Biochemist: Our target is the carboxylating nicotinate-nucleotide pyrophosphorylase from the Terrabacteria group, an enzyme of NAD biosynthesis.

Its sequence is: MRMESMLAEAIDALVVASLSEDLGVASSALRVPGGVPDLLGRDVTSAAIVPHDARFTGHIVAREEGVVCGLPVVRRAWSMLSSAAGLAGAVEIEALVDEGASVTQGARIAEVTGNARVVLAGERSALNALMMLSGIATEAHRWQIEAGKDLIVVDTRKTAPGLRVMSKYAVAIGGASNHRYGLYDMALVKDNHLTFLGSITKTVVALRSAAFDLKLEVEADTVEQAVEAALSGADMVLLDNMDDETLAAAVAAVREVSRKTGLPVLTEASGSITFDRLARLRATGVDRVSSSALTLAAPIDFGLDELAR

The starting minibinder, of 72 residues, is: MTPEEIGVKISRAQGLAVLEHPDNEKLLEDSLVVQGAIRRAKREGKLTPELVEKFKEQALAHPELKRLYEAQ

In silico complex, binder last:
């Protein structure tokens, strides 16, 4: 499956889950045009007081500063809802900023126009996705700016269940970088793997029986393990739970191995990394830092403001 | 086959051989040397047909590697 297909599938999955829980309907029915009879009647407040033909015009507005991420999900939320209700095309979205734009409090993000019942029934699902993804993108941006150009901030597989692809998308929109998407697109040798062959060297040489272009990272708890990983042919060494002095020593040792062998090996710091440590990490010369803080960031707030009738 | 494809095939045979013979220290040491040399030559853009044949001859001096290489 290509990356574009993975993203489209992840957007649909997120939208279906959100609309299904908000309207109390089967996920499979939301994917079918006209698939939920009287879908908008499940928004009991709007069904009671909003006329069938009422129109809505308004804006999505940032309630705080940050990096906008999730406009494709916003579009898909209202388009899927419209289609499932038998009202395809009932809501139009005009983006007023680009995906990834930095915005201030009060910025208008998009204009929302259409059938008022559809707009109101989808509001929470659309805004929740935007809030969550923008929170991740904003934190990723903040971390990468603090890290500077020579220290690459990377995400992890510590993502909310079912939200891996969308979380990593938001990290990239924020200007930070993705680690592997799953177990399938990169090898990462951890302590638990090393027990089967008994050494880093045996494990790395044996791993070459897998796909020939597979990137390989090896976790090291000590400088000696980091040197062995670099000598054995790892592409990256994950320096796990090291203090700044040990980390700097490991970075220097790995670079010396790279100089002697002519094979570059990248270093990555991981384990309880905090924002406040980034400046000290930069000083160690480590190439990358990975943290779950990016994908677990708090949402930033948005609202939907109707223009005067 | 391109030199890069041959290099991958050598490296794959070496990995399989270590899995079959985990206590053969000579095989492990020789495999590490060849894998490193292939990777360095590839990175430098110097993995020529002539050079990769030299690496192949060096690696396949081990009968275990010759069998695994040819079985691919």
């Amino acid at each position: 499956m290509r990356m574009e297909s993975m993203l489209a599938e992840a957007i649909d999955a997120l939208v279906v889950a959100s609309l299904s829980e908000d309207l109390g309907v089967a996920s499979s029915a939301l994917r079918v045009p006209g698939g939920v009879p009287d879908l908008l009647g499940r928004d009991v407040t709007s069904a009671a007081i909003v006329p069938h033909d009422a129109r809505f015009t308004g804006h999505i507005v940032a309630r705080e500063e940050g990096v906008v991420c999730g406009l494709p999900v916003v579009r898909r939320a209202w388009s899927m809802l419209s289609s499932a209700a038998g009202l395809a095309g009932a809501v139009e979205i005009e983006a007023l900023v680009d995906e990834g734009a930095s915005v201030t409090q009060g910025a208008r993000i998009a204009e929302v126009t259409g059938n008022a019942r559809v707009v109101l029934a989808g509001e929470r699902s659309a805004l929740n996705a935007l809030m969550m993804l923008s929170g991740i993108a904003t934190e990723a941006h903040r971390w990468q700016i603090e890290a500077g150009k020579d220290l690459i901030v990377v995400d992890t597989r510590k993502t909310a269940p079912g939200l891996r692809v969308m979380s990593k998308y938001a990290v990239a929109i924020g200007g930070a970088s993705n680690h592997r998407y799953g177990l399938y697109d990169m090898a990462l040798v951890k302590d638990n793997h090393l027990t089967f062959l008994g050494s880093i060297t045996k494990t790395v040489v044996a791993l070459r029986s897998a796909a020939f272009d597979l990137k390989l990272e090896v976790e090291a708890d000590t400088v000696e393990q980091a040197v062995e990983a670099a000598l054995s042919g790892a592409d990256m060494v994950l320096l796990d739970n090291m203090d700044d002095e040990t980390l700097a020593a490991a970075v220097a040792a790995v670079r010396e191995v790279s100089r002697k062998t002519g094979l570059p090996v990248l270093t990555e710091a991981s384990g309880s990394i905090t924002f406040d440590r980034l400046a000290r990490l930069r000083a160690t010369g480590v190439d990358r830092v990975s943290s779950s803080a990016l994908t677990l960031a708090a949402p930033i707030d948005f609202g939907l403001d109707e223009l005067a009738r | 086959m391109t030199p890069e494809e041959i290099g991958v095939k050598i490296s794959r045979a070496q990995g399989l051989a270590v899995l079959e013979h985990p206590d053969n220290e000579k095989l492990l040491e020789d495999s590490l040397v060849v894998q490193g040399a292939i990777r360095r030559a590839k990175r430098e853009g110097k993995l020529t047909p002539e050079l990769v044949e030299k690496f192949k001859e060096q690696a396949l001096a081990h009968p275990e590697l010759k069998r695994l290489y040819e079985a691919q």

Where does it sit?

Structural biologist: Its first two helices lie against a patch combining the target's hydrophobic Val205, Phe212 and Leu263 with its charged Lys202, Arg208, Asp213 and Asp235. All structures and effects here are predictions, not measurements.

Biochemist: How would you characterise the impact of L16K/Q35E on the bound state?

Structural biologist: It is predicted to be destabilised, so the starting design remains the parent sequence. There, binder Leu16 rests on target Ser209, and binder Gln35 on target Val205 and Arg208. The mutant has no reliable pose, perhaps because partly burying new charges is costly.

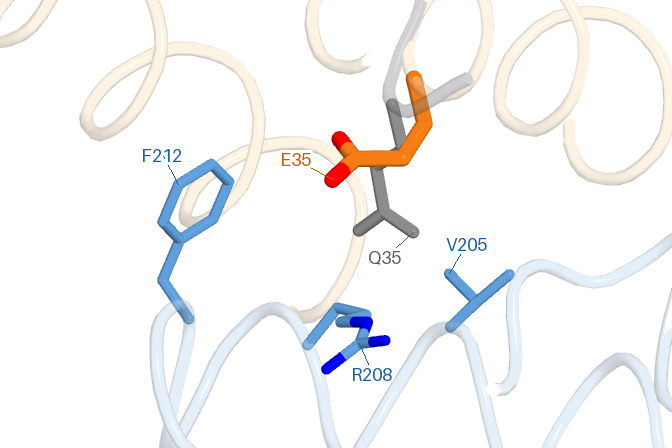
Q35E is shown with target Val205, Arg208 and Phe212, with the old side chain gray, the new one orange and target residues blue. Dashes in these pictures mark polar contacts in a single prediction; the discussion ignores those that don't recur across predictions.

Biochemist: Is it true that P22W/L32T would leave binding unaffected?

Structural biologist: No, predicted binding drops. In the parent sequence, the loop residue Pro22 makes a backbone hydrogen bond to target Lys202, while Leu32 contacts target Val205 and Ser232. The mutant cannot be placed confidently, and either mutation could be responsible.

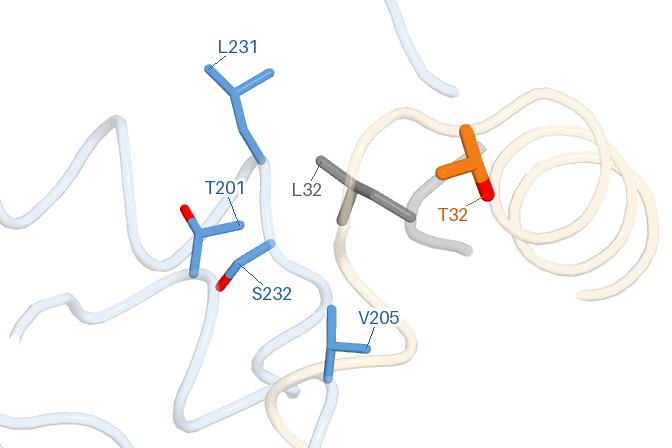
L32T is overlaid on the earlier pose, beside target Thr201, Val205, Leu231 and Ser232.

Biochemist: What's the likely effect of R12A/Q35R?

Structural biologist: A predicted loss in binding, with no dependable pose. Alanine shortens a side chain that lies against target Ser209, and arginine at binder position 35 may repel target Arg208.

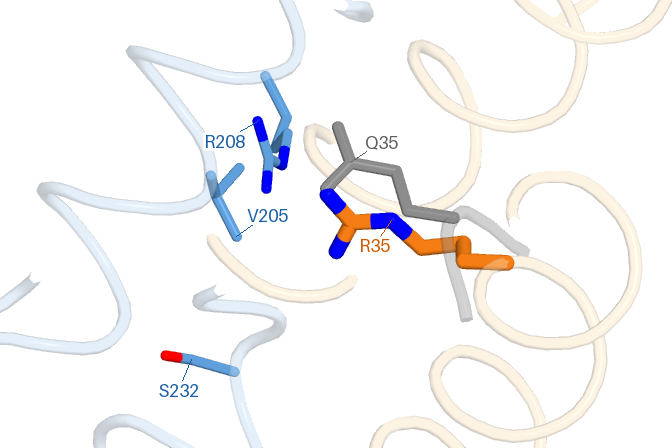
Q35R is shown with target Val205, Arg208 and Ser232.

Biochemist: What does R12V/S31E do to the bound state?

Structural biologist: The modelled complex is destabilised, and its arrangement becomes uncertain. Valine may not reach target Ser209 as binder Arg12 does, and glutamate adds charge where binder Ser31 only grazes the target's nonpolar Val205.

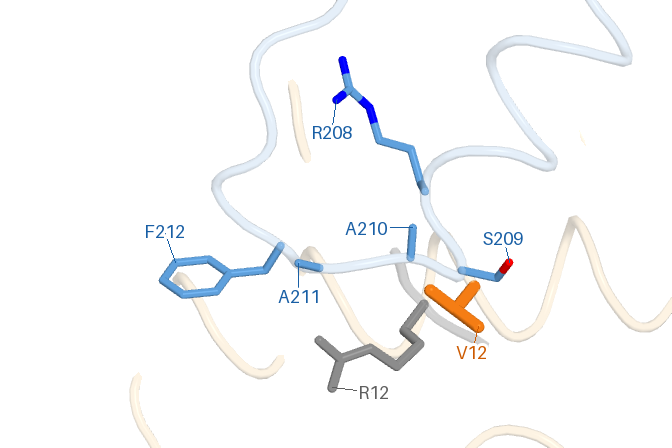
R12V is overlaid on the earlier pose, near target Arg208, Ser209 and Phe212.

Biochemist: Would Q35M/G36F/F55Y/K56R leave binding unaffected?

Structural biologist: No, predicted binding rises, and this becomes the parent sequence. On helix 2, Met35 keeps glutamine's contacts with target Val205 and Arg208. Binder Gly36 scarcely reaches target Leu263, whereas Phe36 spreads across the target's Leu231, Ser232, Gly233, Thr261 and Leu263. Binder Asp23 also gains a salt bridge to target Lys202, while positions 55 and 56, on helix 3, make no lasting contact. Burying the new ring plausibly helps, though no mutation is tested alone.

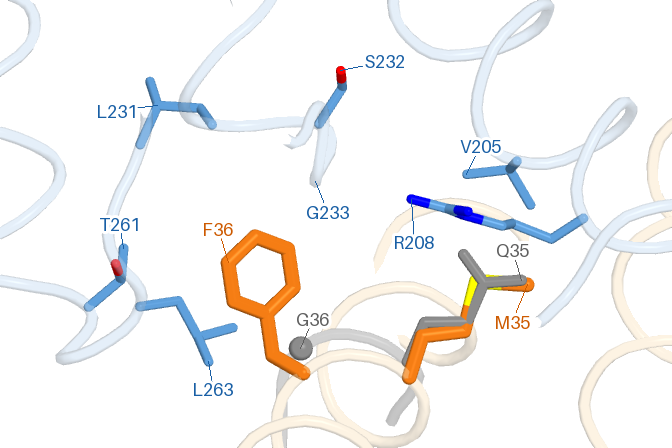
G36F and Q35M are shown with target residues including Val205, Arg208, Leu231 and Leu263.

Biochemist: What should we expect from L32E/R43E?

Structural biologist: A large loss in predicted binding, without a trustworthy pose. Binder Leu32 touches target Thr201, Val205 and Ser232, and binder Arg43 leans on target Pro264. Glutamate prefers water, so it probably replaces that packing poorly.

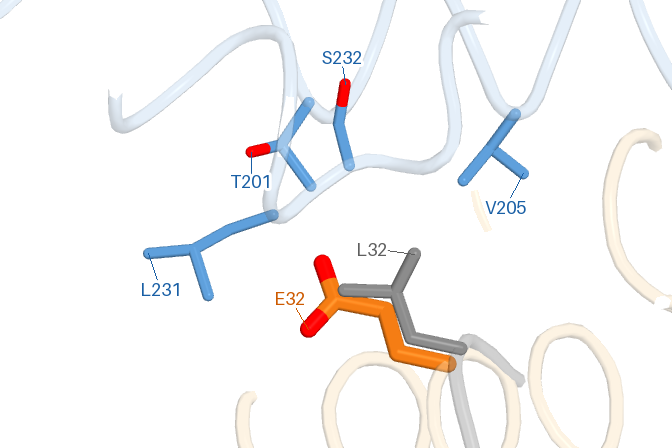
L32E is shown with target Thr201, Val205, Leu231 and Ser232.

Biochemist: How does L27Y/E44K affect the bound state?

Structural biologist: It is computed to be stabilised, and both mutations carry forward. Neither helix 2 position steadily touches the target, before or after. Binder Ile38 gains packing against target Phe212, while binder Val18 and Asp23 lose target Lys202, and binder Leu28 loses target Val205. These shifts do not clearly explain the gain.

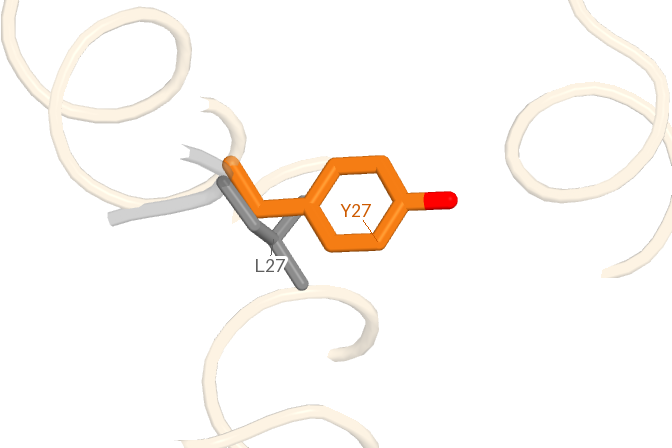
L27Y is shown with no target residue close enough to draw.

Biochemist: Is binding indifferent to L16R/F36I?

Structural biologist: No, predicted binding falls sharply. Binder position 16 just brushes target Ser209 either way, but Ile36 retains only target Leu263 from the patch phenylalanine covers. Binder Arg12 also loses its hydrogen bond to the target's Ser209 backbone, although binder Leu28 and Leu32 pick up target Val205. Losing the ring seems the likelier cause, but Arg16 may contribute.

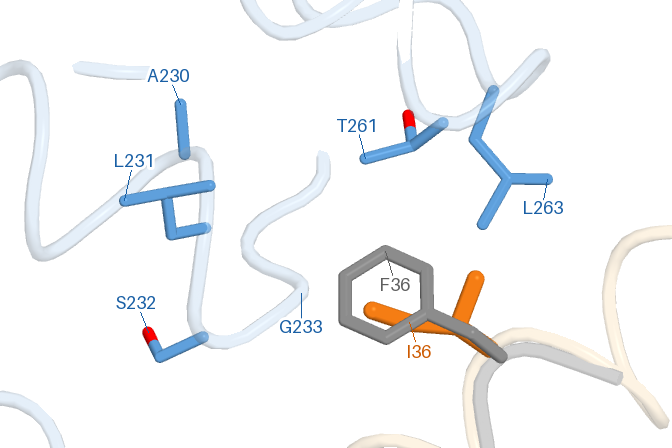
F36I is shown with target residues including Leu231, Ser232, Thr261 and Leu263.

Biochemist: What's the likely effect of I10T?

Structural biologist: A gain in predicted binding, so it joins the parent sequence. Neither side chain at this helix 1 position holds a target contact. Binder Glu4 now sits near the like-charged target Asp213, which hardly accounts for an improvement.

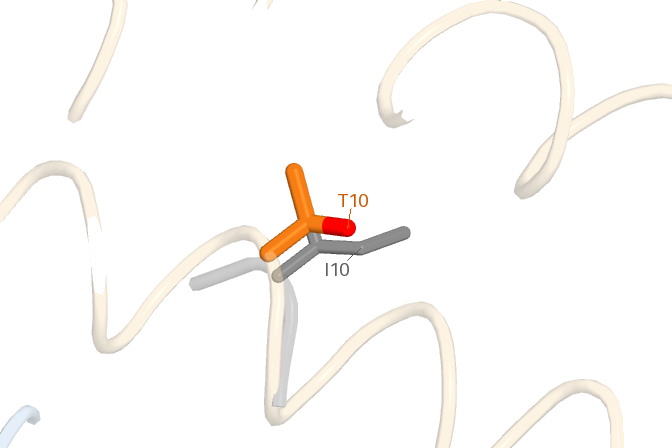
I10T is shown with no target residue near enough to include.

Biochemist: How would you characterise the bound state with L32F/F36Q/R39Q/R43Q?

Structural biologist: Strongly destabilised in the prediction, with no settled pose. In the parent sequence, Arg39 forms a salt bridge with target Asp235, hydrogen-bonds to the target's Gly233 backbone and lies against target Phe212 and Leu263, despite target Arg208 nearby. Glutamine cannot form that salt bridge. The mutant also removes the binder's Phe36 ring and alters the residues touching target Ser232 and Pro264, so blame cannot be assigned.

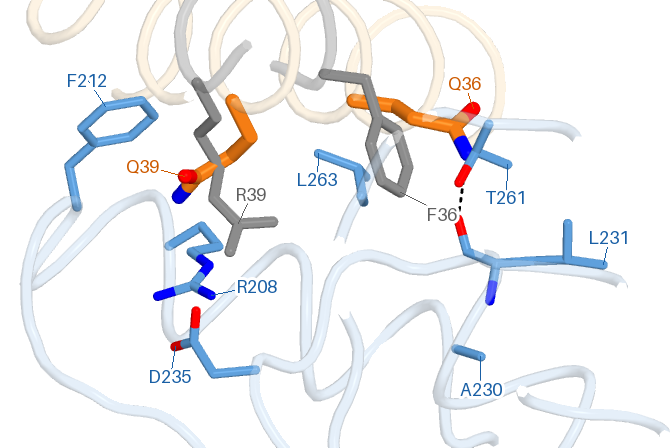
F36Q and R39Q are shown with target residues including Phe212, Leu231, Asp235 and Leu263.

Biochemist: Is it true that E29K/V33F would leave binding unchanged?

Structural biologist: No, computed binding rises, and both enter the parent sequence. These helix 2 positions lack persistent target contacts before and after, so the interface offers no explanation.

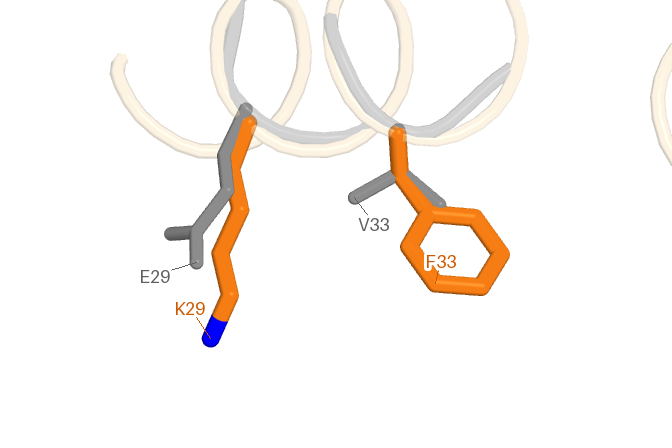
E29K and V33F are shown with no target residue within drawing range.

Biochemist: What is V8F/G15S/R39W/K42H likely to do?

Structural biologist: A large loss in binding is predicted, and the binder's placement becomes unclear. Tryptophan and histidine would probably forfeit the salt bridges from binder Arg39 and Lys42 to target Asp235 and Asp213, respectively. Added bulk might also crowd helix 1, where Val8 meets target Phe212 and Gly15 skims target Val205 and Ser209.

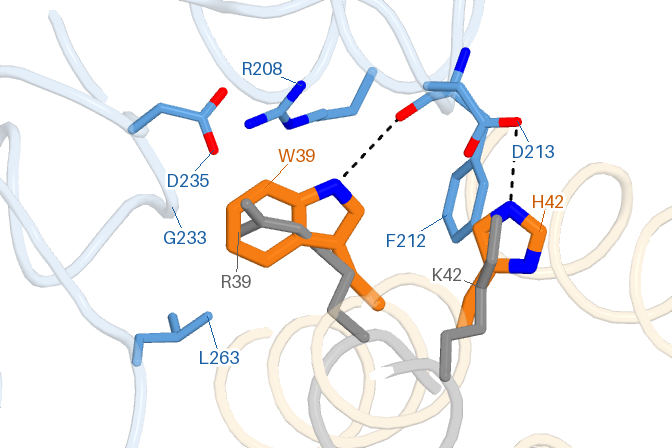
R39W and K42H are shown with target residues including Phe212, Asp213 and Asp235.

Biochemist: What impact does E57K/E64V have on the bound state?

Structural biologist: It is predicted to be greatly destabilised. These positions, on helices 3 and 4, have no steady target contact in either form. Binder Ser11 and Val18 lose their packing against target Phe212 and Val205, respectively, suggesting an indirect effect whose origin is unclear.

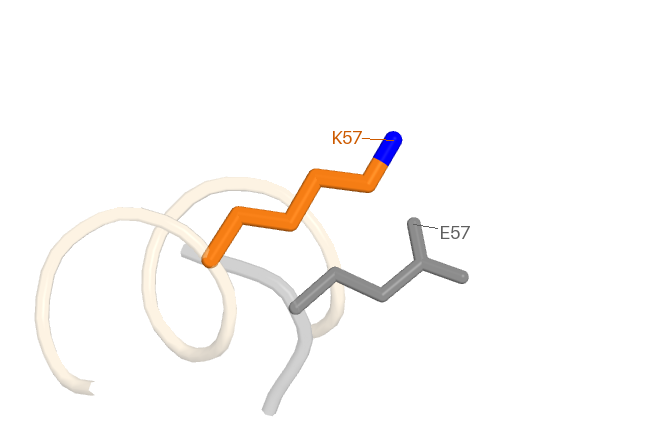
E57K is shown with no target residue close enough to appear.

Biochemist: Would binding be unaffected by L32T/R39K?

Structural biologist: No, modelled binding drops steeply, and no convincing pose emerges. Threonine shortens the side chain touching target Ser232. Lysine keeps the charge but lacks arginine's broad guanidinium group, which may be needed to engage target Asp235 and Gly233 together. The two effects cannot be separated.

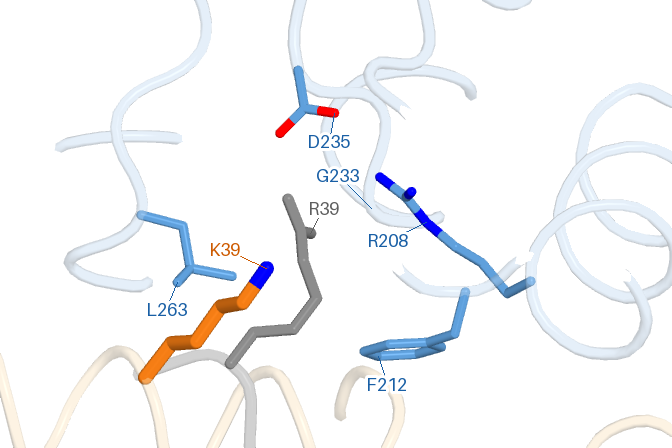
R39K is shown with target Arg208, Phe212, Gly233, Asp235 and Leu263.

Biochemist: Which design comes out best overall?

Structural biologist: The one carrying I10T/L27Y/E29K/V33F/Q35M/G36F/E44K/F55Y/K56R. Its predicted binding is far better than the starting design's, with a confidently modelled interface.

Its sequence is: MTPEEIGVKTSRAQGLAVLEHPDNEKYLKDSLFVMFAIRRAKRKGKLTPELVEKYREQALAHPELKRLYEAQ

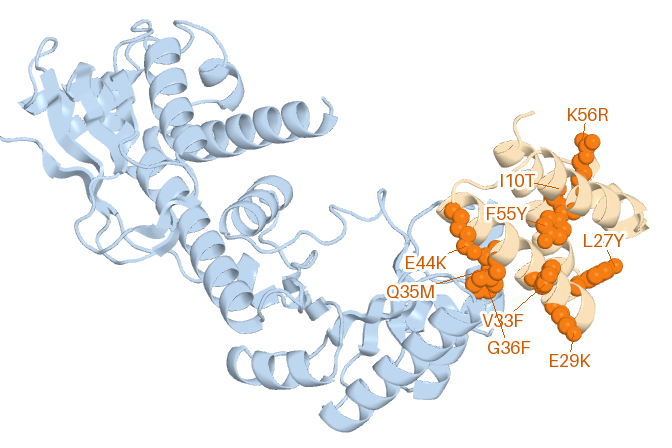
The final complex shows the target in pale blue and the binder in pale orange, with side chains that differ from the start as orange spheres.

Biochemist: So what does this target want from a binder?

Structural biologist: The predictions favor a helix 2 with a broad aromatic side chain at position 36, covering the target's Leu231 and Leu263 patch, plus arginine at 39 and lysine at 42 for target Asp235 and Asp213. Nonpolar binder Val8, Met35 and Ile38 gather around target Phe212, and binder Val18 and Leu19 cover target Val205. Binder Leu32 meets target Ser232, while binder Arg12 and Arg40 hydrogen-bond to the target backbone at Ser209 and Thr261.

They disfavor replacing the binder's Leu32, Phe36 or Arg39, shortening its Arg12, or adding charge at its positions 16 and 35, though each warning rests on combined mutations. Positions outside the interface also shift predicted binding in both directions, so they should not be assumed neutral.